# Reading a minibinder interface on a GntR family regulator

The binder covers a mostly helical surface of a GntR family transcriptional regulator from Actinomycetes, where nonpolar side chains lie among charged ones, with loops at the edges. The 63-residue minibinder meets this surface with its third helix.

Target sequence: MVSADEADTRIPPSRRRSTRVPLADKVHDMLLVQFMNGKRPPGQRLNIDKLSRELDLSPTPVREALARLEHTGFVRREALRGYEVAPLLSPTEIVQLMEARLLLEPTLASEATTRATPEFLGELEETIDVMEKVGEEVADGEALRQCWLADESFHALISRQAENLFIERAYQSIGGQLQRFRLIGEAGVSHAHSAAQEHRRIYEALSAGNAEEAAARMRQHIESAKRRTLEDEKAAQEAQQSTTD

Starting binder sequence: MTIEEKIIAKYAQKLYEQGGEVTDEFVADLIDEMKANGFDDKDVRIALPQVIILGEIKALAAQ

A model of the two together, with the target as the first chain:
């Protein structure tokens, strides 16, 4: 969602943008930070009434926040069981997801290159700058959330710039799955720095108008992301097995 | 509520009551209270964003 508007088009705080319920947006942000901190681990039940009491809010903004988190893949709704924090992907699912990315994203990068504009490149560079800055900080949930938003924006900008409707739709259909295994704990910050370097290499190919190289560097990025994500999954499984429960 | 959650809620309320301004003194008070309860620097860095967001939630809920 593009959020930038001119001053004269500003809406009162209670009516701004898609945040016609800005309270729900803040509940969403808080829950996301808690997921990124590990305070609410994968599989944890999320009860609307309990959350409402914890936050001293009515159920409405909590329900709206959970629905948005479900749409983006951070939360799963189970029939008869309500909401829960989405589980991590298995190693098999991670490989399958990265294979899908390899079918779609190099093509999107190539096509975006042929349509690149100074505005697009500026927006793209801003996402990289955010990740580089955060990647040098101590990991916390807000830092990880900012990295996640910047990473998602980088890929979404490229997907939209390619102007290939059906490939963009296919990519969007797997976007929520990408979010569920990222950026948990201190490993997430380390990976953000590596990913930012890879994003910059893709950006450089886009800036140079080299579509073939943009596709190749996107491919390399996804292969590296696959390796890092499988390492994170293995580490998460080992930590779970060593729990004294 | 855990001790950590109680401290976060307390400081979110305090932040809301002072108009949302995150001063050096506010942060120092939060740090001192958390360390007095056995939390380390990492715990404080995790808690501060939650204090800020929860304070914003309180401000929006009051409208």
């Amino acid at each position: 969602m593009v959020s930038a508007d001119e001053a004269d088009t500003r809406i009162p705080p209670s009516r701004r943008r898609s945040t016609r319920v800005p309270l729900a947006d803040k509940v969403h942000d808080m829950l996301l930070v808690q997921f990124m901190n590990g305070k609410r681990p994968p599989g944890q039940r999320l009860n609307i009434d309990k959350l409402s009491r914890e936050l001293d809010l009515s159920p409405t903004p909590v329900r709206e926040a959970l629905a948005r988190l479900e749409h983006t893949g951070f939360v799963r709704r189970e029939a008869l069981r309500g909401y829960e924090v989405a589980p991590l992907l298995s190693p098999t699912e991670i490989v399958q997801l990265m294979e899908a990315r390899l079918l779609l994203e190099p093509t999107l990068a190539s096509e975006a290159t042929t349509r690149a504009t100074p505005e697009f490149l500026g927006e793209l560079e801003e996402t990289i700058d955010v990740m580089e800055k955060v990647g040098e900080e101590v990991a916390d949930g807000e830092a990880l959330r900012q990295c996640w938003l910047a990473d998602e924006s980088f890929h979404a900008l490229i997907s939209r710039q390619a102007e290939n409707l059906f490939i963009e739709r296919a990519y969007q259909s797997i976007g929520g799955q990408l979010q569920r295994f990222r950026l948990i704990g201190e490993a997430g910050v380390s990976h953000a720095h590596s990913a930012a370097q890879e994003h910059r290499r893709i950006y450089e190919a886009l800036s140079a108008g080299n579509a073939e190289e943009a596709a190749a560097r996107m491919r390399q990025h996804i292969e590296s992301a696959k390796r890092r994500t499988l390492e994170d999954e293995k580490a998460a499984q080992e930590a779970q097995q060593s729990t004294t429960d | 509520m855990t001790i950590e959650e109680k401290i976060i809620a307390k400081y979110a309320q305090k932040l809301y009551e002072q108009g949302g301004e995150v001063t050096d003194e506010f942060v120092a008070d939060l740090i001192d209270e958390m360390k007095a309860n056995g939390f380390d620097d990492k715990d404080v860095r995790i808690a501060l964003p939650q204090v800020i967001i929860l304070g914003e939630i309180k401000a929006l809920a009051a409208q």

All structures and binding outcomes here are computed by a model, and none is measured in an experiment. Each design makes edits to the baseline, the best binder up to that point.

## Around target Asn37 and Leu23

Problem: Binder Ile46 rests against target Asn37. What follows from changing isoleucine 46 to tyrosine?

Solution: Predicted affinity increases greatly, and this design becomes the baseline. Tyr46 reaches target Val33, Gln34 and Lys39 as well as Asn37, while binder Gln50 gains a hydrogen bond to the backbone of target Met30. The long ring with its polar tip probably suits this partly polar patch.

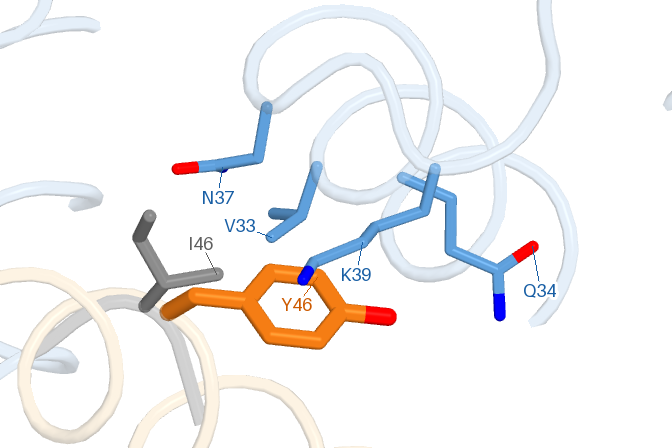
Isoleucine 46 to tyrosine, with the old side chain in gray laid onto the new pose, the new one in orange, and target Val33, Gln34, Asn37 and Lys39 in blue. Dashes in these pictures mark polar contacts in a single prediction; the text follows the consensus of the predictions, so the two can differ.

Problem: Binder Tyr46 spans that patch, while Leu48 has no stable target contact. How does tyrosine 46 to asparagine fare alongside leucine 48 to phenylalanine?

Solution: The pair is expected to hurt binding and is not kept. The binder shifts, with Asn46 touching target Asn37 and hydrogen bonding to the Gly141 backbone, while Phe48 finds no lasting partner. Losing the tyrosine ring is a plausible cause, though the edits are not separated.

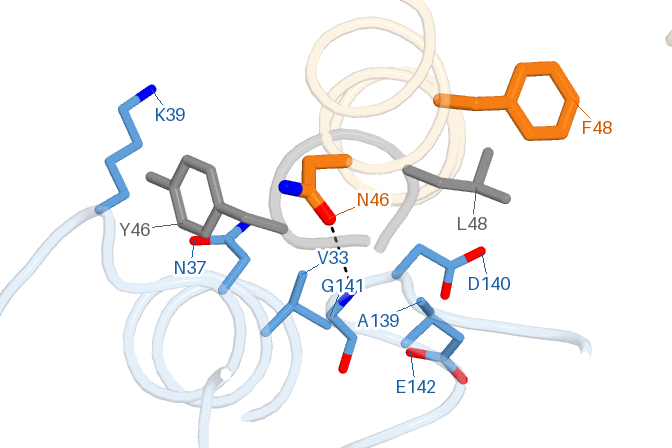
Tyrosine 46 to asparagine and leucine 48 to phenylalanine, with target Val33, Asn37, Lys39 and Ala139 through Glu142.

Problem: Binder Leu60 lies against target Pro22 and Leu23. What does leucine 60 to alanine do?

Solution: By the model, this design is less likely to bind, so leucine stays. Ala60 retains only target Leu23, presumably because a methyl group cannot reach as far.

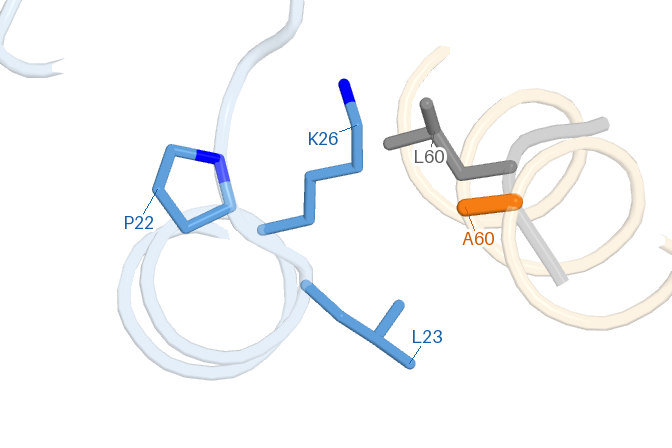
Leucine 60 to alanine, beside target Pro22, Leu23 and Lys26.

Problem: Binder Gln13 and Asp32, in the first and second helices, make no lasting target contact. What about glutamine 13 to glutamate with aspartate 32 to glutamate?

Solution: Predicted affinity is essentially unchanged, and the baseline stands. Neither glutamate engages the target, which probably explains the result.

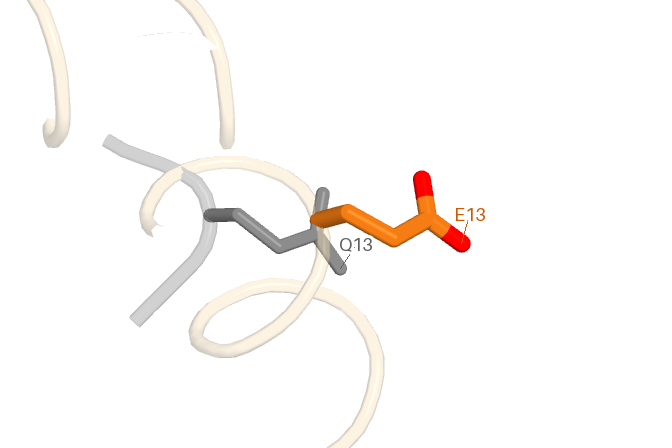
Glutamine 13 to glutamate, with no target residue near enough to draw.

Problem: Binder Tyr46 covers target Val33, Gln34, Asn37 and Lys39. What is the effect of tyrosine 46 to threonine?

Solution: The edit is predicted to impair binding severely and is dropped. Thr46 reaches only target Asn37, and binder Gln50 loses its hydrogen bond to target Met30. A new salt bridge from binder Asp43 to target Lys39 apparently cannot replace the ring's broad coverage.

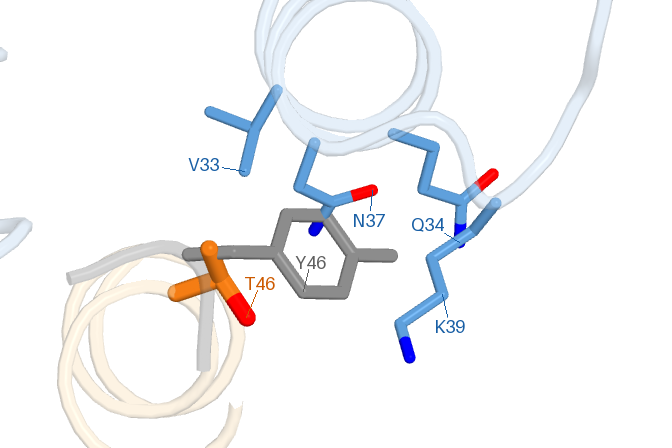
Tyrosine 46 to threonine, facing target Val33, Gln34, Asn37 and Lys39.

## Along the binder's third helix

Problem: Binder Arg45 leans on target Val138. How does the model judge arginine 45 to glycine?

Solution: Binding is expected to stay about the same, and arginine remains. Gly45 only grazes target Asp140, Gly141 and Glu142, but binder Pro49 gains contact with target Glu142, perhaps offsetting the missing side chain.

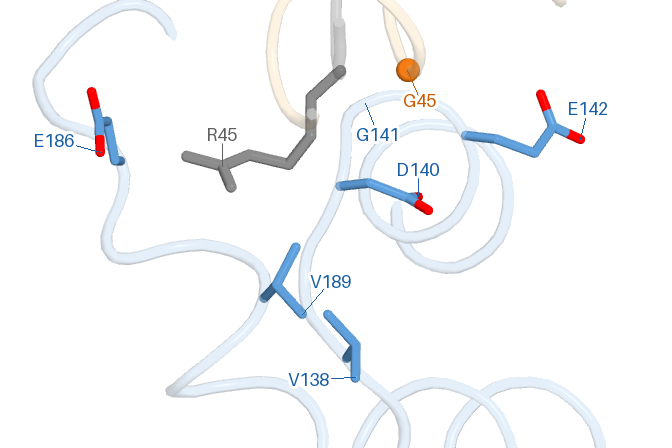
Arginine 45 to glycine, near target Val138, Asp140, Gly141 and Glu142.

Problem: Binder Ile57 contacts target Lys26, Val27 and Leu57; binder Leu60 contacts target Pro22 and Leu23; binder Leu48 has no regular partner. What comes of combining leucine 48 to lysine, isoleucine 57 to tyrosine and leucine 60 to phenylalanine?

Solution: The model finds this design far less likely to bind, so the baseline holds. The binder cannot be placed reliably, leaving no contacts to interpret. The aromatic rings may crowd the interface, but no single edit can be blamed.

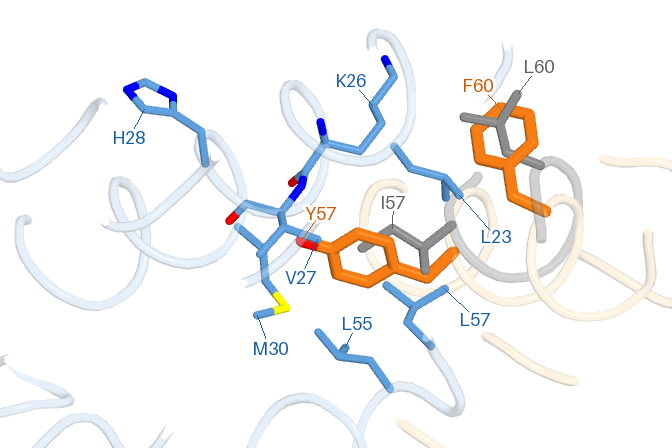
Isoleucine 57 to tyrosine and leucine 60 to phenylalanine, laid onto the baseline pose beside target Leu23, Lys26, Val27, Met30 and Leu57.

Problem: Binder Ile53 sits on target Lys26, Asp29 and Met30. What happens with isoleucine 53 to tryptophan?

Solution: Predicted affinity decreases, and isoleucine stays. Trp53 trades target Lys26 for Val33, which binder Gln50 stops touching. The bulky ring may compete with its neighbors for space.

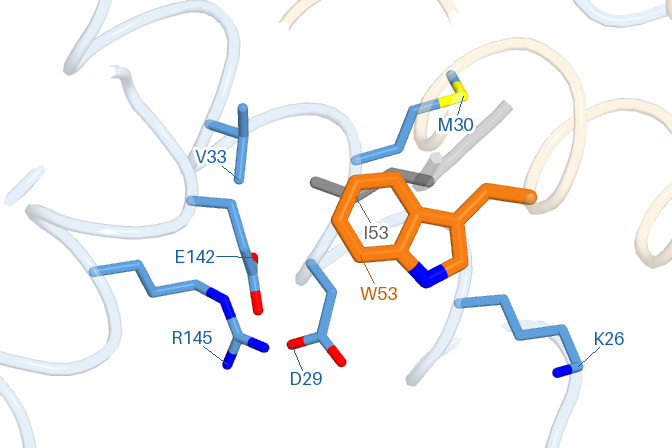
Isoleucine 53 to tryptophan, against target Lys26, Asp29, Met30 and Val33.

Problem: Binder Gln50 touches target Val33 and hydrogen bonds to Gln34 and the Met30 backbone. Binder Arg45 meets target Val138, and binder Asp24 has no stable contact. How do aspartate 24 to lysine, arginine 45 to lysine and glutamine 50 to alanine fare together?

Solution: They are predicted to improve binding, and all three enter the baseline. Ala50 rests on target Met30 and Lys45 on target Ala139 and Gly141, while Lys24 remains unengaged. Binder Pro49 and Ile53 now reach target Val33, and binder Asp43 forms a salt bridge with target Lys39. A small residue at 50 may let the helix settle closer, although its contribution is not isolated.

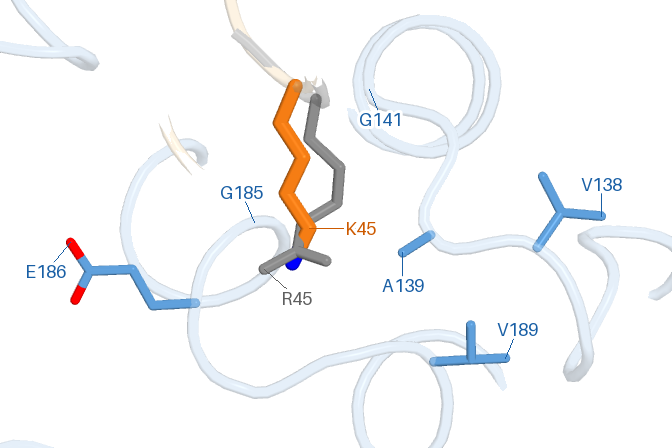
Arginine 45 to lysine, near target Val138, Ala139 and Gly141.

Problem: Binder Leu60 still touches target Pro22 and Leu23. What does leucine 60 to tyrosine bring?

Solution: Predicted affinity decreases sharply, and the edit is discarded. Tyr60 adds target Lys26, but binder Tyr46 leaves target Val33, Gln34 and Lys39 for Met36 and Gly141. Extra bulk at the helix end seems to disturb packing several turns away.

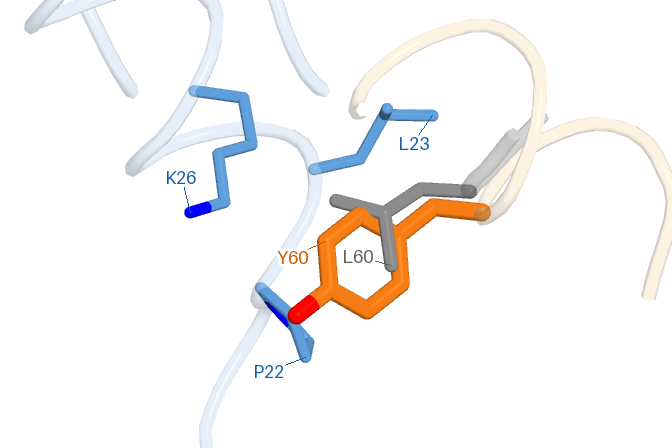
Leucine 60 to tyrosine, beside target Pro22, Leu23 and Lys26.

## The target loop around Val138

Problem: Binder Lys45 lies on target Ala139 and Gly141, while binder Ile31 has no lasting target contact. What results from isoleucine 31 to phenylalanine with lysine 45 to arginine?

Solution: This pair is expected to help binding and is carried forward. Arg45 covers target Val138 and Ala139, and binder Leu60 exchanges target Pro22 for Lys26. Phe31 stays off the interface. Either arginine's fit against the loop or altered packing within the binder could be responsible.

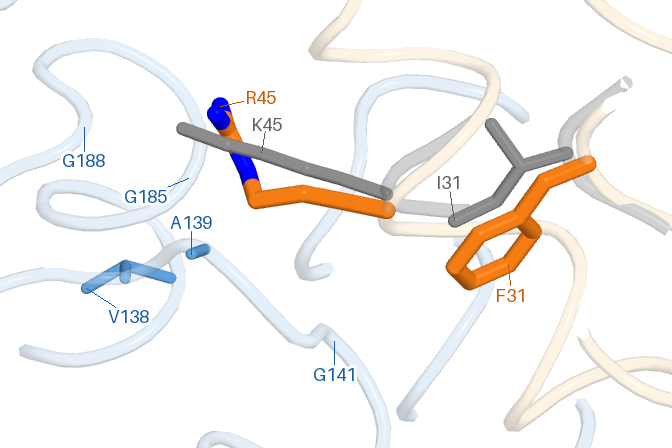
Lysine 45 to arginine and isoleucine 31 to phenylalanine, with target Val138, Ala139 and Gly141.

Problem: Binder Arg45 contacts target Val138 and Ala139, and binder Ala50 contacts target Met30. What about arginine 45 to glutamine plus alanine 50 to threonine?

Solution: Binding becomes much less likely, by the model, and neither edit is kept. Gln45 hydrogen bonds to the target loop's backbone, and Thr50 still touches target Met30. However, binder Lys42 loses its salt bridge to target Glu186, and binder Tyr46 loses target Gln34 and Lys39. Either edit might nudge the helix out of place.

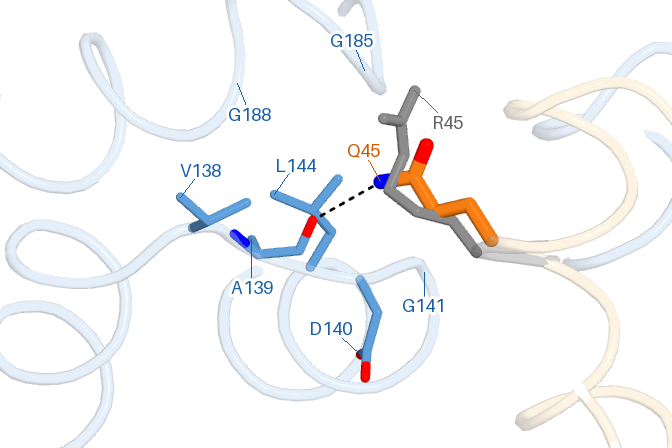
Arginine 45 to glutamine, along target Val138 through Gly141.

Problem: Binder Lys42 pairs with target Glu186, and binder Arg45 lies on target Val138 and Ala139. How does lysine 42 to aspartate with arginine 45 to serine compare?

Solution: The combination is predicted to impair binding, leaving the baseline in place. Asp42 merely brushes target Asn37, while Ser45 touches target Asp140 and hydrogen bonds to the Gly141 backbone. Reversing the charge removes the salt bridge, a likely cost, though serine may contribute.

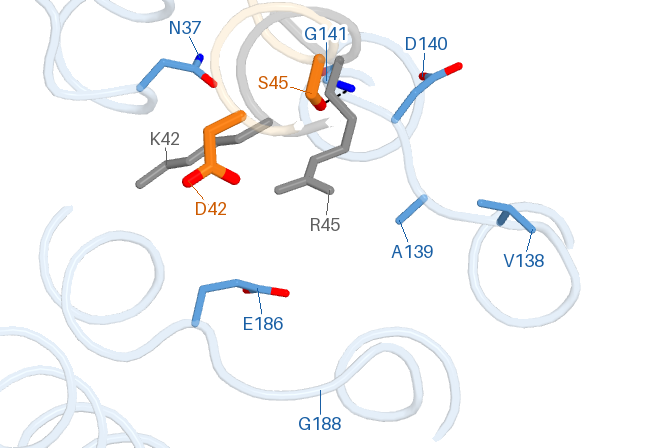
Lysine 42 to aspartate and arginine 45 to serine, with target Asn37, Val138 through Gly141, and Glu186.

## The target helix around Met30 and its rim

Problem: Binder Asp43 pairs with target Lys39; binder Ile53 touches target Asp29, Met30, Val33 and Arg145; binder Ile57 touches target Leu23, Lys26, Val27 and Leu57. What follows from aspartate 43 to glutamine, isoleucine 53 to leucine and isoleucine 57 to glutamine?

Solution: Together they are expected to hurt binding badly, and none is retained. The model gives no dependable placement, so contacts cannot explain the result. A polar amide in the nonpolar site at 57 is one suspect, and the missing charge at 43 another.

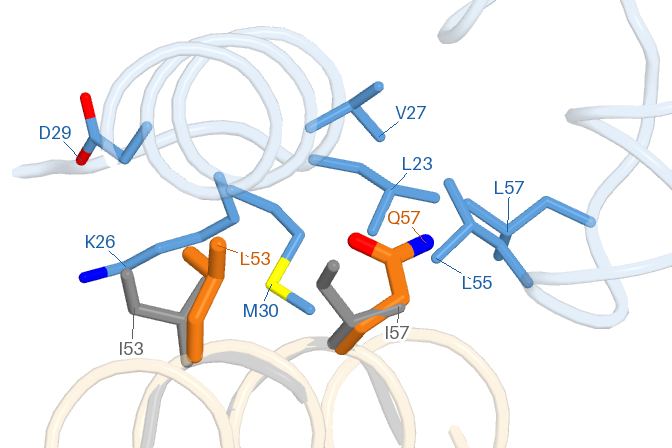
Isoleucine 53 to leucine and isoleucine 57 to glutamine, laid onto the baseline pose beside target Leu23, Lys26, Val27, Asp29, Met30 and Leu57.

Problem: In this baseline, binder Leu48 touches target Glu142, and binder Ile57 sits among target Leu23, Lys26, Val27 and Leu57. What do leucine 48 to alanine and isoleucine 57 to valine do?

Solution: A large decrease in predicted affinity leaves the baseline as it is. Ala48 has no stable partner, Val57 keeps only target Leu57, and binder Lys42 loses its salt bridge. Valine probably underfills the site, but the two shortenings are not tested apart.

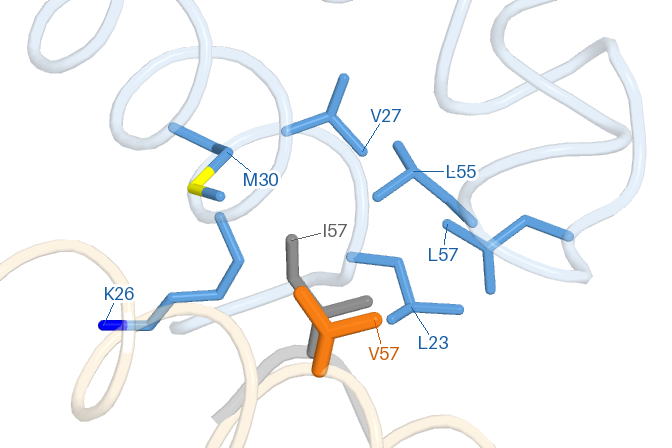
Isoleucine 57 to valine, among target Leu23, Lys26, Val27 and Leu57.

Problem: Binder Ile53 now contacts target Asp29, Met30, Val33 and Arg145. How does isoleucine 53 to tryptophan fare in this setting?

Solution: The design is far less likely to bind, by the model, and is set aside. No reliable pose emerges. The penalty exceeds that on the earlier baseline, perhaps because this interface leaves less room for the ring.

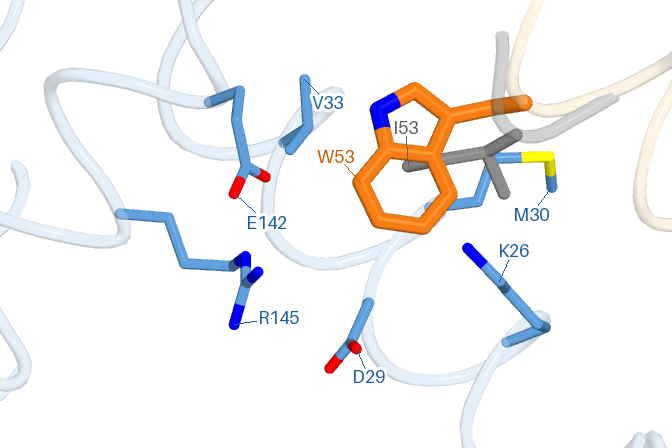
Isoleucine 53 to tryptophan, with target Asp29, Met30, Val33 and Arg145.

Problem: At the rim, binder Arg45 rests on target Val138 and Ala139. What is the effect of arginine 45 to threonine?

Solution: The edit is expected to hurt binding, so arginine stays. Thr45 only skims target Asp140, Gly141 and Leu144, and binder Lys42 parts from target Glu186. Since glycine is tolerated on an earlier baseline, threonine's branched shape may matter more than its shorter reach.

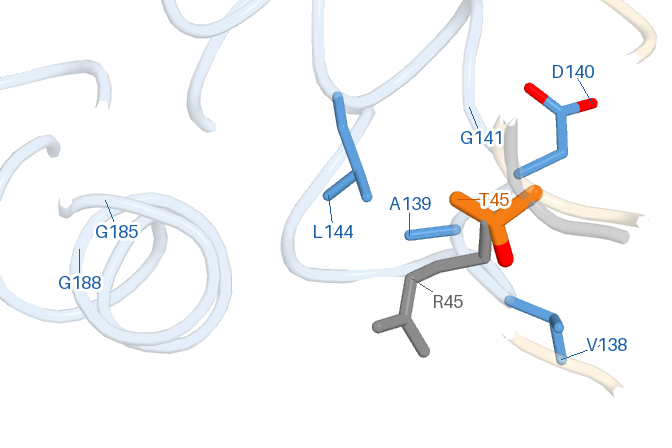
Arginine 45 to threonine, near target Val138 through Gly141 and Leu144.

Problem: Binder Pro49 nestles between target Val33, Gly141 and Glu142. What happens with proline 49 to serine?

Solution: Predicted affinity decreases, and proline is retained. Ser49 makes only glancing contact with target Val33, and the pose moves. Binder Leu48 and Ile52 lose target Glu142, and binder Ile53 loses target Arg145. Proline's compact ring probably helps seat the helix against both sides of the site.

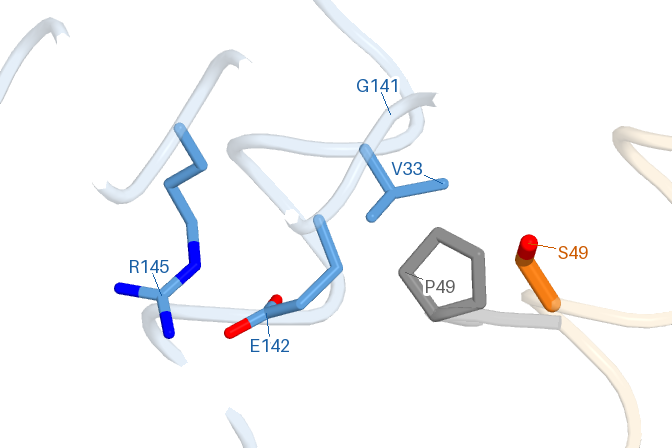
Proline 49 to serine, with target Val33, Gly141, Glu142 and Arg145.

## The whole interface

The best design overall carries aspartate 24 to lysine, isoleucine 31 to phenylalanine, isoleucine 46 to tyrosine and glutamine 50 to alanine, with arginine back at 45. Its interface is modelled confidently, and it is predicted to be far more likely to bind than the start.

Final binder sequence: MTIEEKIIAKYAQKLYEQGGEVTKEFVADLFDEMKANGFDDKDVRYALPAVIILGEIKALAAQ

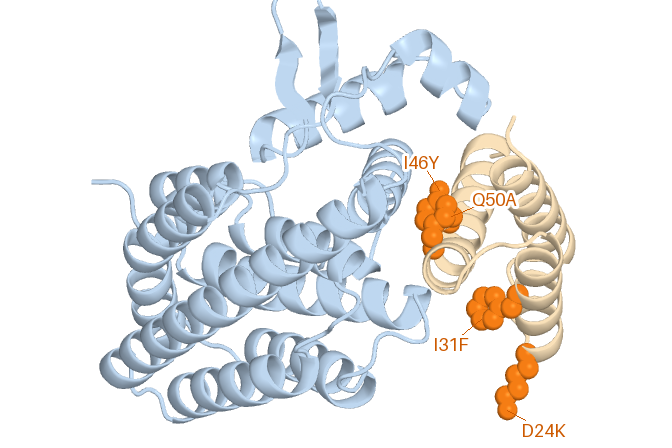
The final complex, with the target in pale blue, the binder in pale orange and side chains that differ from the start as orange spheres.

The predictions favor a helix that lays tyrosine at 46 across target Val33, Gln34, Asn37 and Lys39. Beyond it, they favor compact or aliphatic binder residues: Pro49 between target Val33 and Glu142, Ile53 over target Met30, Ile57 among target Leu23, Val27 and Leu57, and Leu60 on target Leu23. Alanine fits at 50, although the evidence at 50 and 57 comes only from combined edits.

Around the rim, the favored design pairs binder Lys42 with target Glu186, binder Glu4 and Asp43 with target Lys39, and binder Glu56 with target Lys26. Arginine suits binder position 45, though glycine does about as well in one setting.

The predictions argue against short side chains at 46, tryptophan at 53, alanine or tyrosine at 60, serine at 49 and threonine at 45. More tentatively, they discourage replacing Ile57 or reversing the charge at 42.